A nanobody against a bacterial universal stress protein

A phenylalanine on one of the target's loops sits at the center of this site, surrounded by binder side chains. Nearby lie largely nonpolar helical surfaces and a loop bearing two aspartates. The target is a bacterial universal stress protein, and the binder is a 113-residue nanobody, numbered sequentially. All structures and outcomes here are computed predictions about the interface, not measurements.

Target sequence: MYKDILVTVDLDHESSWKKAVPVATKQAQSFGARLHVLTVVPTVGMSMVGQFFPKGYETKVLDAYNERLHQFVSEHIPSDIKVQHIVGQGTVYEVILQMAKKTNCDLIVIGSHRPELKDYLLGPNAARVVRHADCSVMVVRD

Starting binder sequence: QVQLVESGGGLVQPGRSLRLSCAASGYIDFVYVSAWYRQAPGKQRELVASILRIVFAYYADSVKGRFTISRDNGKNTVYLQMNSLKPEDTAVYYCNVNLPEYWGQGTQVTVSS

Co-folded model of the target and the binder:
Amino acid sequence: MYKDILVTVDLDHESSWKKAVPVATKQAQSFGARLHVLTVVPTVGMSMVGQFFPKGYETKVLDAYNERLHQFVSEHIPSDIKVQHIVGQGTVYEVILQMAKKTNCDLIVIGSHRPELKDYLLGPNAARVVRHADCSVMVVRD
Amino acid sequence: QVQLVESGGGLVQPGRSLRLSCAASGYIDFVYVSAWYRQAPGKQRELVASILRIVFAYYADSVKGRFTISRDNGKNTVYLQMNSLKPEDTAVYYCNVNLPEYWGQGTQVTVSS
């Protein structure tokens, strides 16, 4: 029986959450678990894009991701589920593992399909999470 | 290999709207920044709007509140919704994506009575 479930969402790519979020929701409903919804802001390239944005944009980016995550949860997750919203920053799989430990999650739900991969191989973040997690991992394919 | 193709330009009266689209003709694995630039005759090209991924957008002061940039990753297409058009918005509009860098050929927008 799971008590704390981490589900990861890439807000830029629907395939990351289209099936994974409903699956995590059903698990949370079945077990009465708290759902921790994580999105990660990758840090790669942030310094290289400053010329397209005003000074101080980094803080505004984090605020925008937080607002978008709250909107996402209100649109896709029933209000009767206890939800923690988490915006992490850094390397995606490392942030997932760190947040699962920090929030004491006993299940990680992750989607791993990329459209250009034609076979059954896991995406690199899902594979690394499976290898290194201290808790159960559910990989949801689309 | 990859070509960006703009569409949606044209001649319109002041106060009207246009929606520009920019679609990639090939595969792009990852787009970090999408942007629209414009260039009026005899002037330098200027940034109109930019968007980080699909979440954080920035606008030039001259278009803020009137224009909206967005991106649809599923269609690999970036958009510019242009409302309340003014004669000073007349220009060739270019779409641009970065990391990796590609440019479109441009589409003419003319706002005139």

The central phenylalanine is target F53. Binder CDR2 meets it and reaches both the helix around V61 and the aspartates D10 and D12, while CDR1 covers target P42 to V49. Each trial is compared with the baseline, the best design so far.

Trial 1 changes R to G at position 53 and Y to L at position 58, both in CDR2. The complex is predicted to be more stable, and both changes carry forward. Glycine gives up arginine's salt bridges to target D10 and D12, while leucine keeps target F53 but releases P54. Binder Y32 and V33 now reach target M48. Glycine may let the loop settle better, though neither change is tested alone.

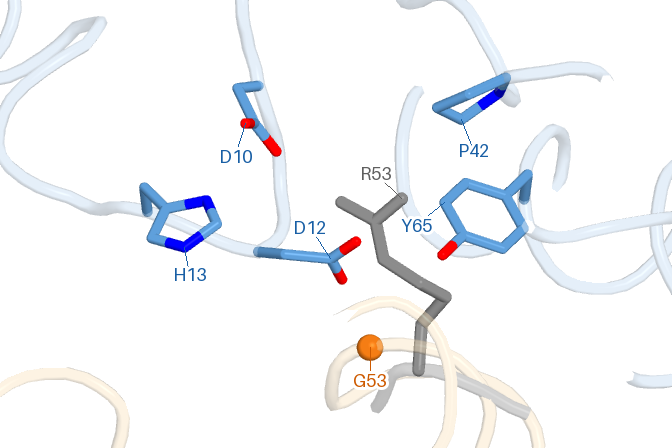
R to G at position 53 near target D10, D12 and Y65, with the old side chain gray, the new orange and target residues blue. These views use one predicted model apiece and draw its polar contacts as dashes; the text goes by what most predictions agree on, which may be fewer bonds.

Trial 2 changes I to N at position 54 in CDR2. This makes a poorer predicted binder, and the baseline stands. Asparagine keeps the backbone hydrogen bond and packing with target D12 and adds a backbone hydrogen bond to R68. The contacts do not explain the decline, although stripping water from a polar amide may be costly.

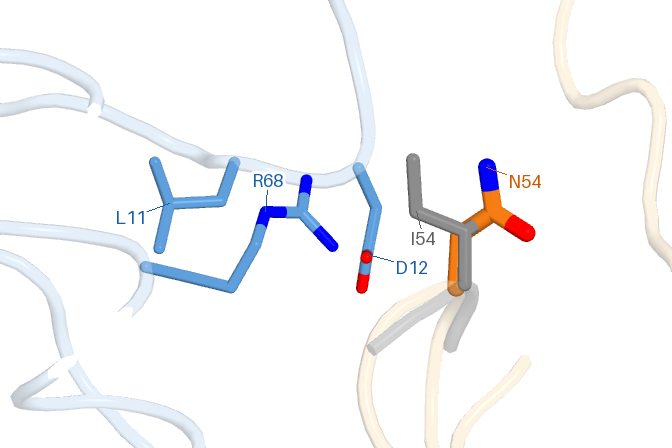
I to N at position 54 beside target L11, D12 and R68.

Trial 3 changes Y to I at position 32 in CDR1. Modelled association is disfavored relative to the baseline. Tyrosine lies across target V44, G45 and M48, whereas isoleucine only grazes V44. New contacts elsewhere with target F52 and P54 apparently cannot replace the ring's broad coverage.

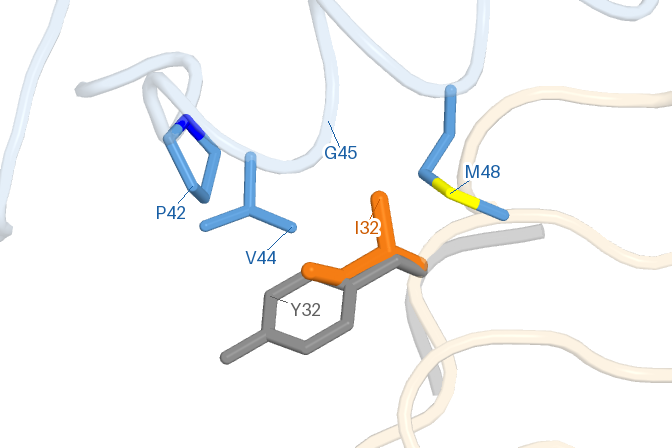
Y to I at position 32 near target V44, G45 and M48.

Trial 4 combines I to N at position 54 with L to G at position 99 in CDR3. The variant is expected to fall short of the baseline. Asparagine again bonds through the backbone to target D12 and R68, but no longer packs against D12, and glycine largely loses leucine's contact with target F52. Since asparagine is unfavorable alone, the glycine's effect remains unclear.

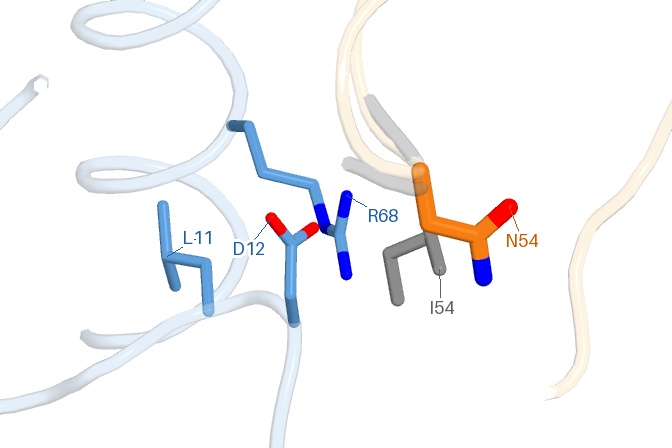
I to N at position 54 with target L11, D12 and R68.

Trial 5 changes Y to G at position 27, Y to S at position 32 and S to Y at position 50. The predicted complex is less stable. The new CDR2 tyrosine rests on target F52 and F53, which serine only brushes. However, position 27 loses target E116, and position 32 loses V44, G45 and M48. That last loss echoes trial 3 and may mask any benefit at position 50.

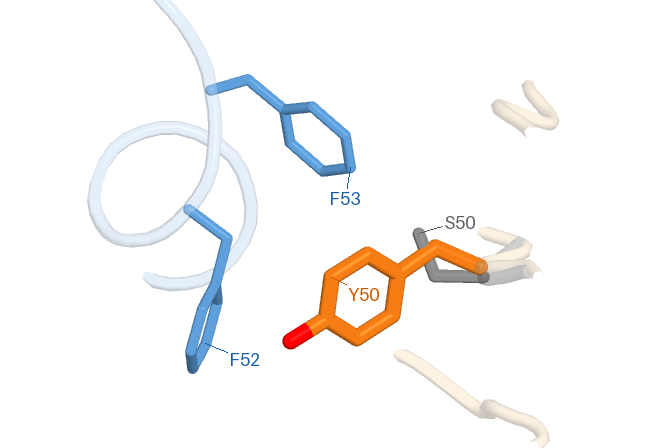
S to Y at position 50 beside target F52 and F53.

Trial 6 changes L to I at position 52 and G to F at position 53. The result is a poorer binder in the model. Isoleucine keeps target V61 but trades G45, V49 and Y65 for F53 and Y57. The new phenylalanine reaches target V41, M46, V61 and Y65, yet the binder shifts and its I54 loses the backbone bond to target D12. Filling this space from position 53 may displace the loop.

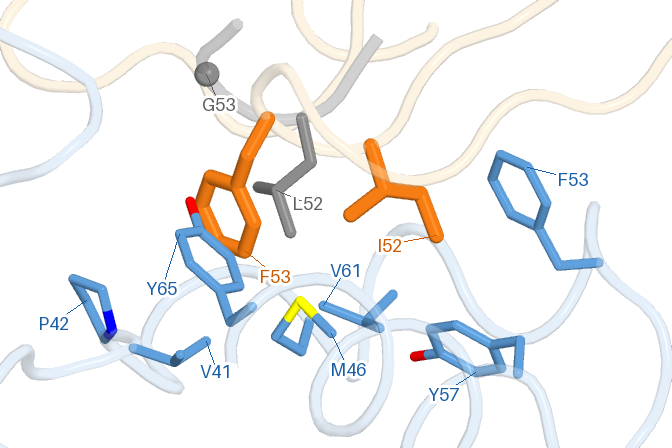
L to I at position 52 and G to F at position 53 among target V41, M46, F53, V61 and Y65.

Trial 7 changes L to F at position 52. Predicted association is favored over the baseline, and the change is kept. The ring retains leucine's contacts with target G45, V49, V61 and Y65 and adds V41, M46 and F53. It appears to fill a hydrophobic pocket that leucine only partly occupies.

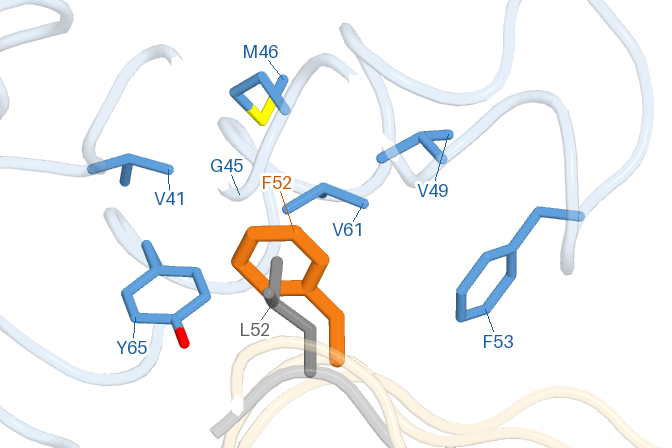
L to F at position 52 among target V41, M46, V49, F53, V61 and Y65.

Trial 8 changes F to W at both positions 52 and 56 in CDR2. The variant is expected to fall far short of the baseline, with no reliable placement on the target. The baseline's rings fill the pocket and cover target F53, Y57, K60, V61 and A64. Tryptophan may be too bulky at either position, but there are no dependable new contacts to confirm this.

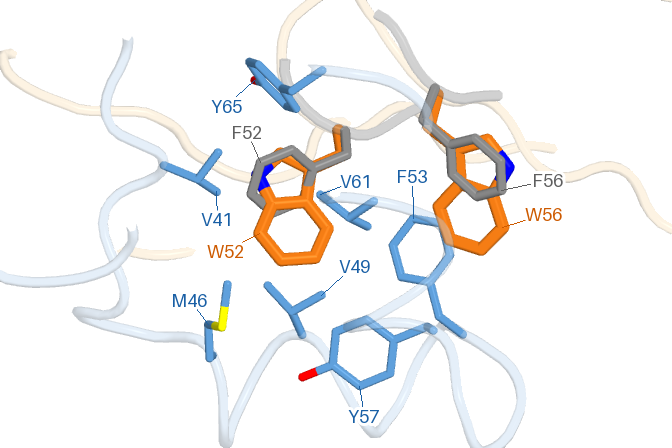
F to W at positions 52 and 56 near target M46, F53, Y57, V61 and Y65.

Trial 9 changes F to V at position 30 in CDR1 and F to L at position 52. The computed complex is far less stable. Leucine gives up target V41, M46 and F53, reversing trial 7, despite a new salt bridge from binder D29 to target R114. Position 30 merely trades a glancing contact with target H13 for one with R114, so its share is uncertain.

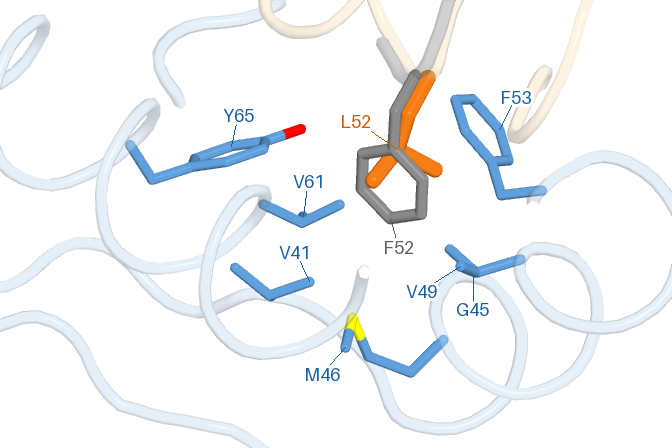
F to L at position 52 near target V41, M46, F53 and V61.

Trial 10 changes Y to F at position 27 and G to R at position 53. This yields a poorer predicted binder. Neither ring at position 27 touches the target steadily. Arginine restores a salt bridge to target D12, while binder S50 loses target F53 and binder N73 loses target H13. Together with trials 1 and 6, this suggests that position 53 prefers to stay small.

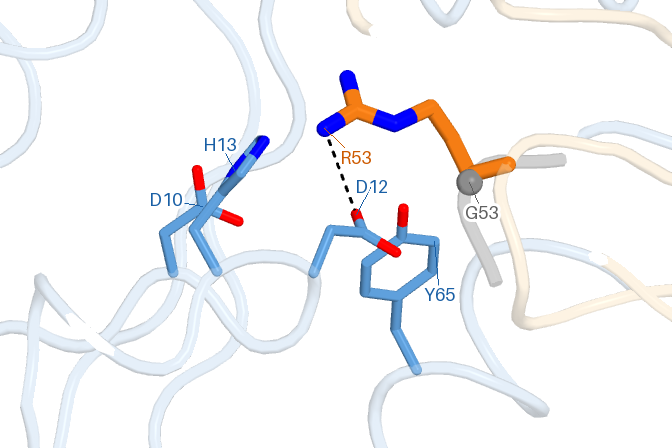
G to R at position 53 near target D10, D12 and H13.

Trial 11 changes Y to R at position 32, I to M at position 51 and F to Y at position 52. Association is predicted to be disfavored. Arginine forms a salt bridge with target D12 but abandons V44, G45 and M48. Position 51 only skims target F53 with either residue. Tyrosine hydrogen-bonds to the backbone of target P42 but loses G45 and M46. The polar gains seem not to repay the lost packing.

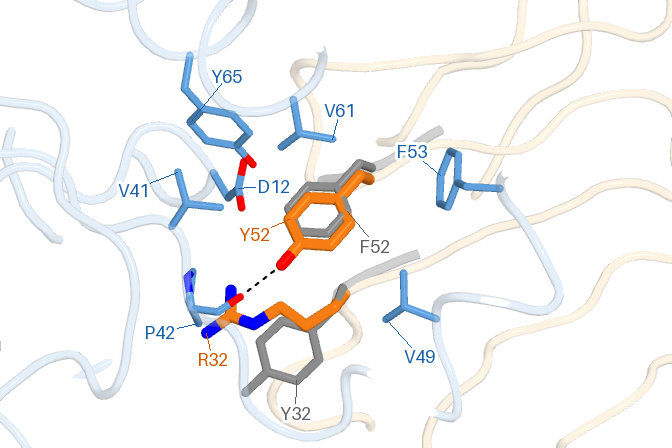
F to Y at position 52 and Y to R at position 32 near target D12, V41, P42 and V49.

Trial 12 changes F to Y at position 56 and E to D at position 101 in CDR3. The variant is expected to surpass the baseline, and both changes stay. Tyrosine keeps target Y57, K60, V61 and A64 but releases F53, and neither acid at position 101 makes steady contact. The binder shifts, bringing its F30, V33 and L99 onto target P42, F53 and F52, respectively. This reseating may explain the gain.

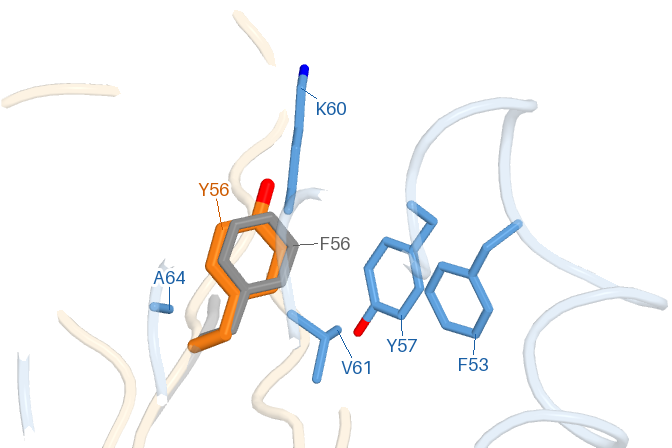
F to Y at position 56 against target Y57, K60, V61 and A64.

Trial 13 changes F to R at position 30, V to L at position 33 and L to G at position 99. The modelled complex is more stable, and all three changes carry forward. Arginine trades packing on target P42 for salt bridges with D10 and D12. Leucine at position 33 keeps target V49 and F53 and adds M48, while glycine releases target F52. Charge pairing and fuller packing are plausible contributors, but neither is isolated.

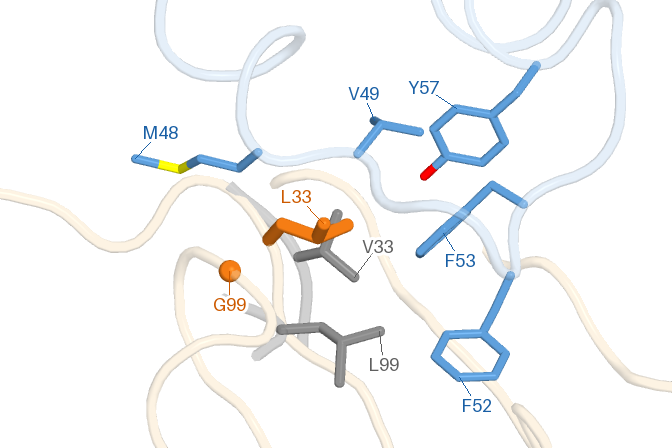
V to L at position 33 and L to G at position 99 near target M48, V49, F52 and F53.

Trial 14 changes Y to R at both positions 27 and 56. This makes a far poorer predicted binder. Position 27, previously without steady contact, gains target L117 and a salt bridge to D119. Position 56 loses its broad helix contact and just grazes target Y57, perhaps partly through repulsion by K60. The binder shifts, its R30 loses the bridge to target D12, and its Y32 leaves target G45 and M48.

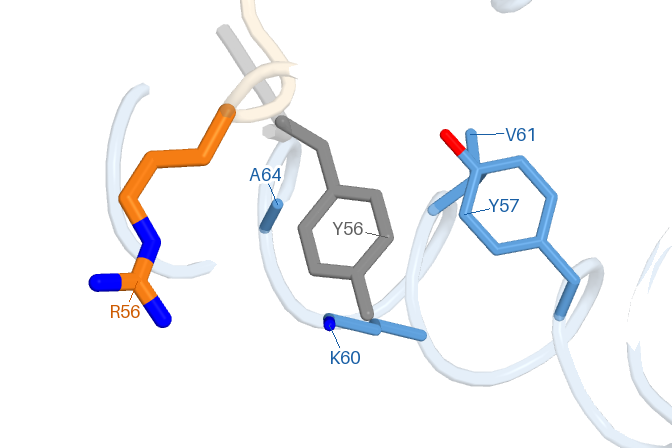
Y to R at position 56 near target Y57, K60, V61 and A64.

Trial 15 changes L to F at position 33, Y to F at position 56 and N to V at position 98 in CDR3. Computed association is strongly disfavored. Position 56 keeps its contacts, but position 33 loses target M48 and position 98 moves from M48 to V49. Binder R30 and Y32 suffer the same losses as in trial 14. A ring at position 33 may crowd CDR1, though the changes cannot be separated.

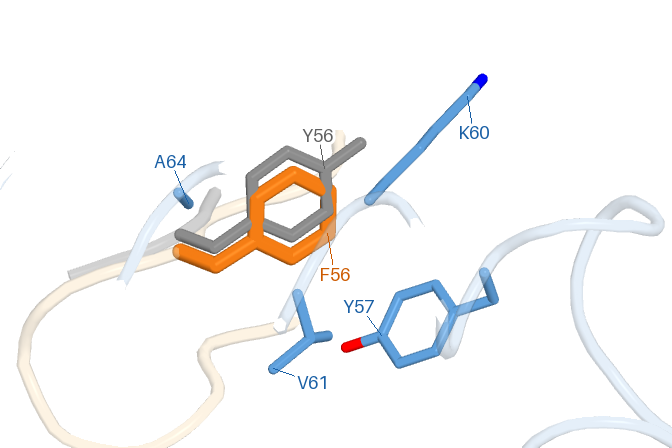
Y to F at position 56 beside target Y57, K60, V61 and A64.

The best design comes from trial 13, with a confidently modelled interface and far better predicted binding than the start. It carries R30, L33, F52, G53, Y56, L58, G99 and D101.

Final binder sequence: QVQLVESGGGLVQPGRSLRLSCAASGYIDRVYLSAWYRQAPGKQRELVASIFGIVYALYADSVKGRFTISRDNGKNTVYLQMNSLKPEDTAVYYCNVNGPDYWGQGTQVTVSS

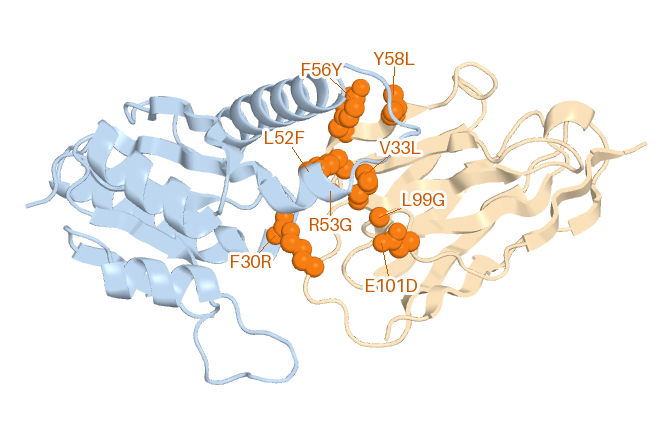
The final complex, with the target pale blue, the binder pale orange and side chains differing from the start as orange spheres.

The predictions favor broad nonpolar packing on this target. The clearest preferences, each from a single change, are binder F52 in the pocket of target V41, G45, M46, V61 and Y65, binder Y32 across target V44, G45 and M48, and isoleucine over asparagine at position 54. Combined changes support an aromatic Y56 along the helix, aliphatic L33 and L58 against target F53, glycine at position 53, and R30 paired with target D10 and D12. The predictions argue against paired tryptophans at positions 52 and 56, bulk at position 53, and salt bridges or hydrogen bonds gained at the expense of aromatic packing.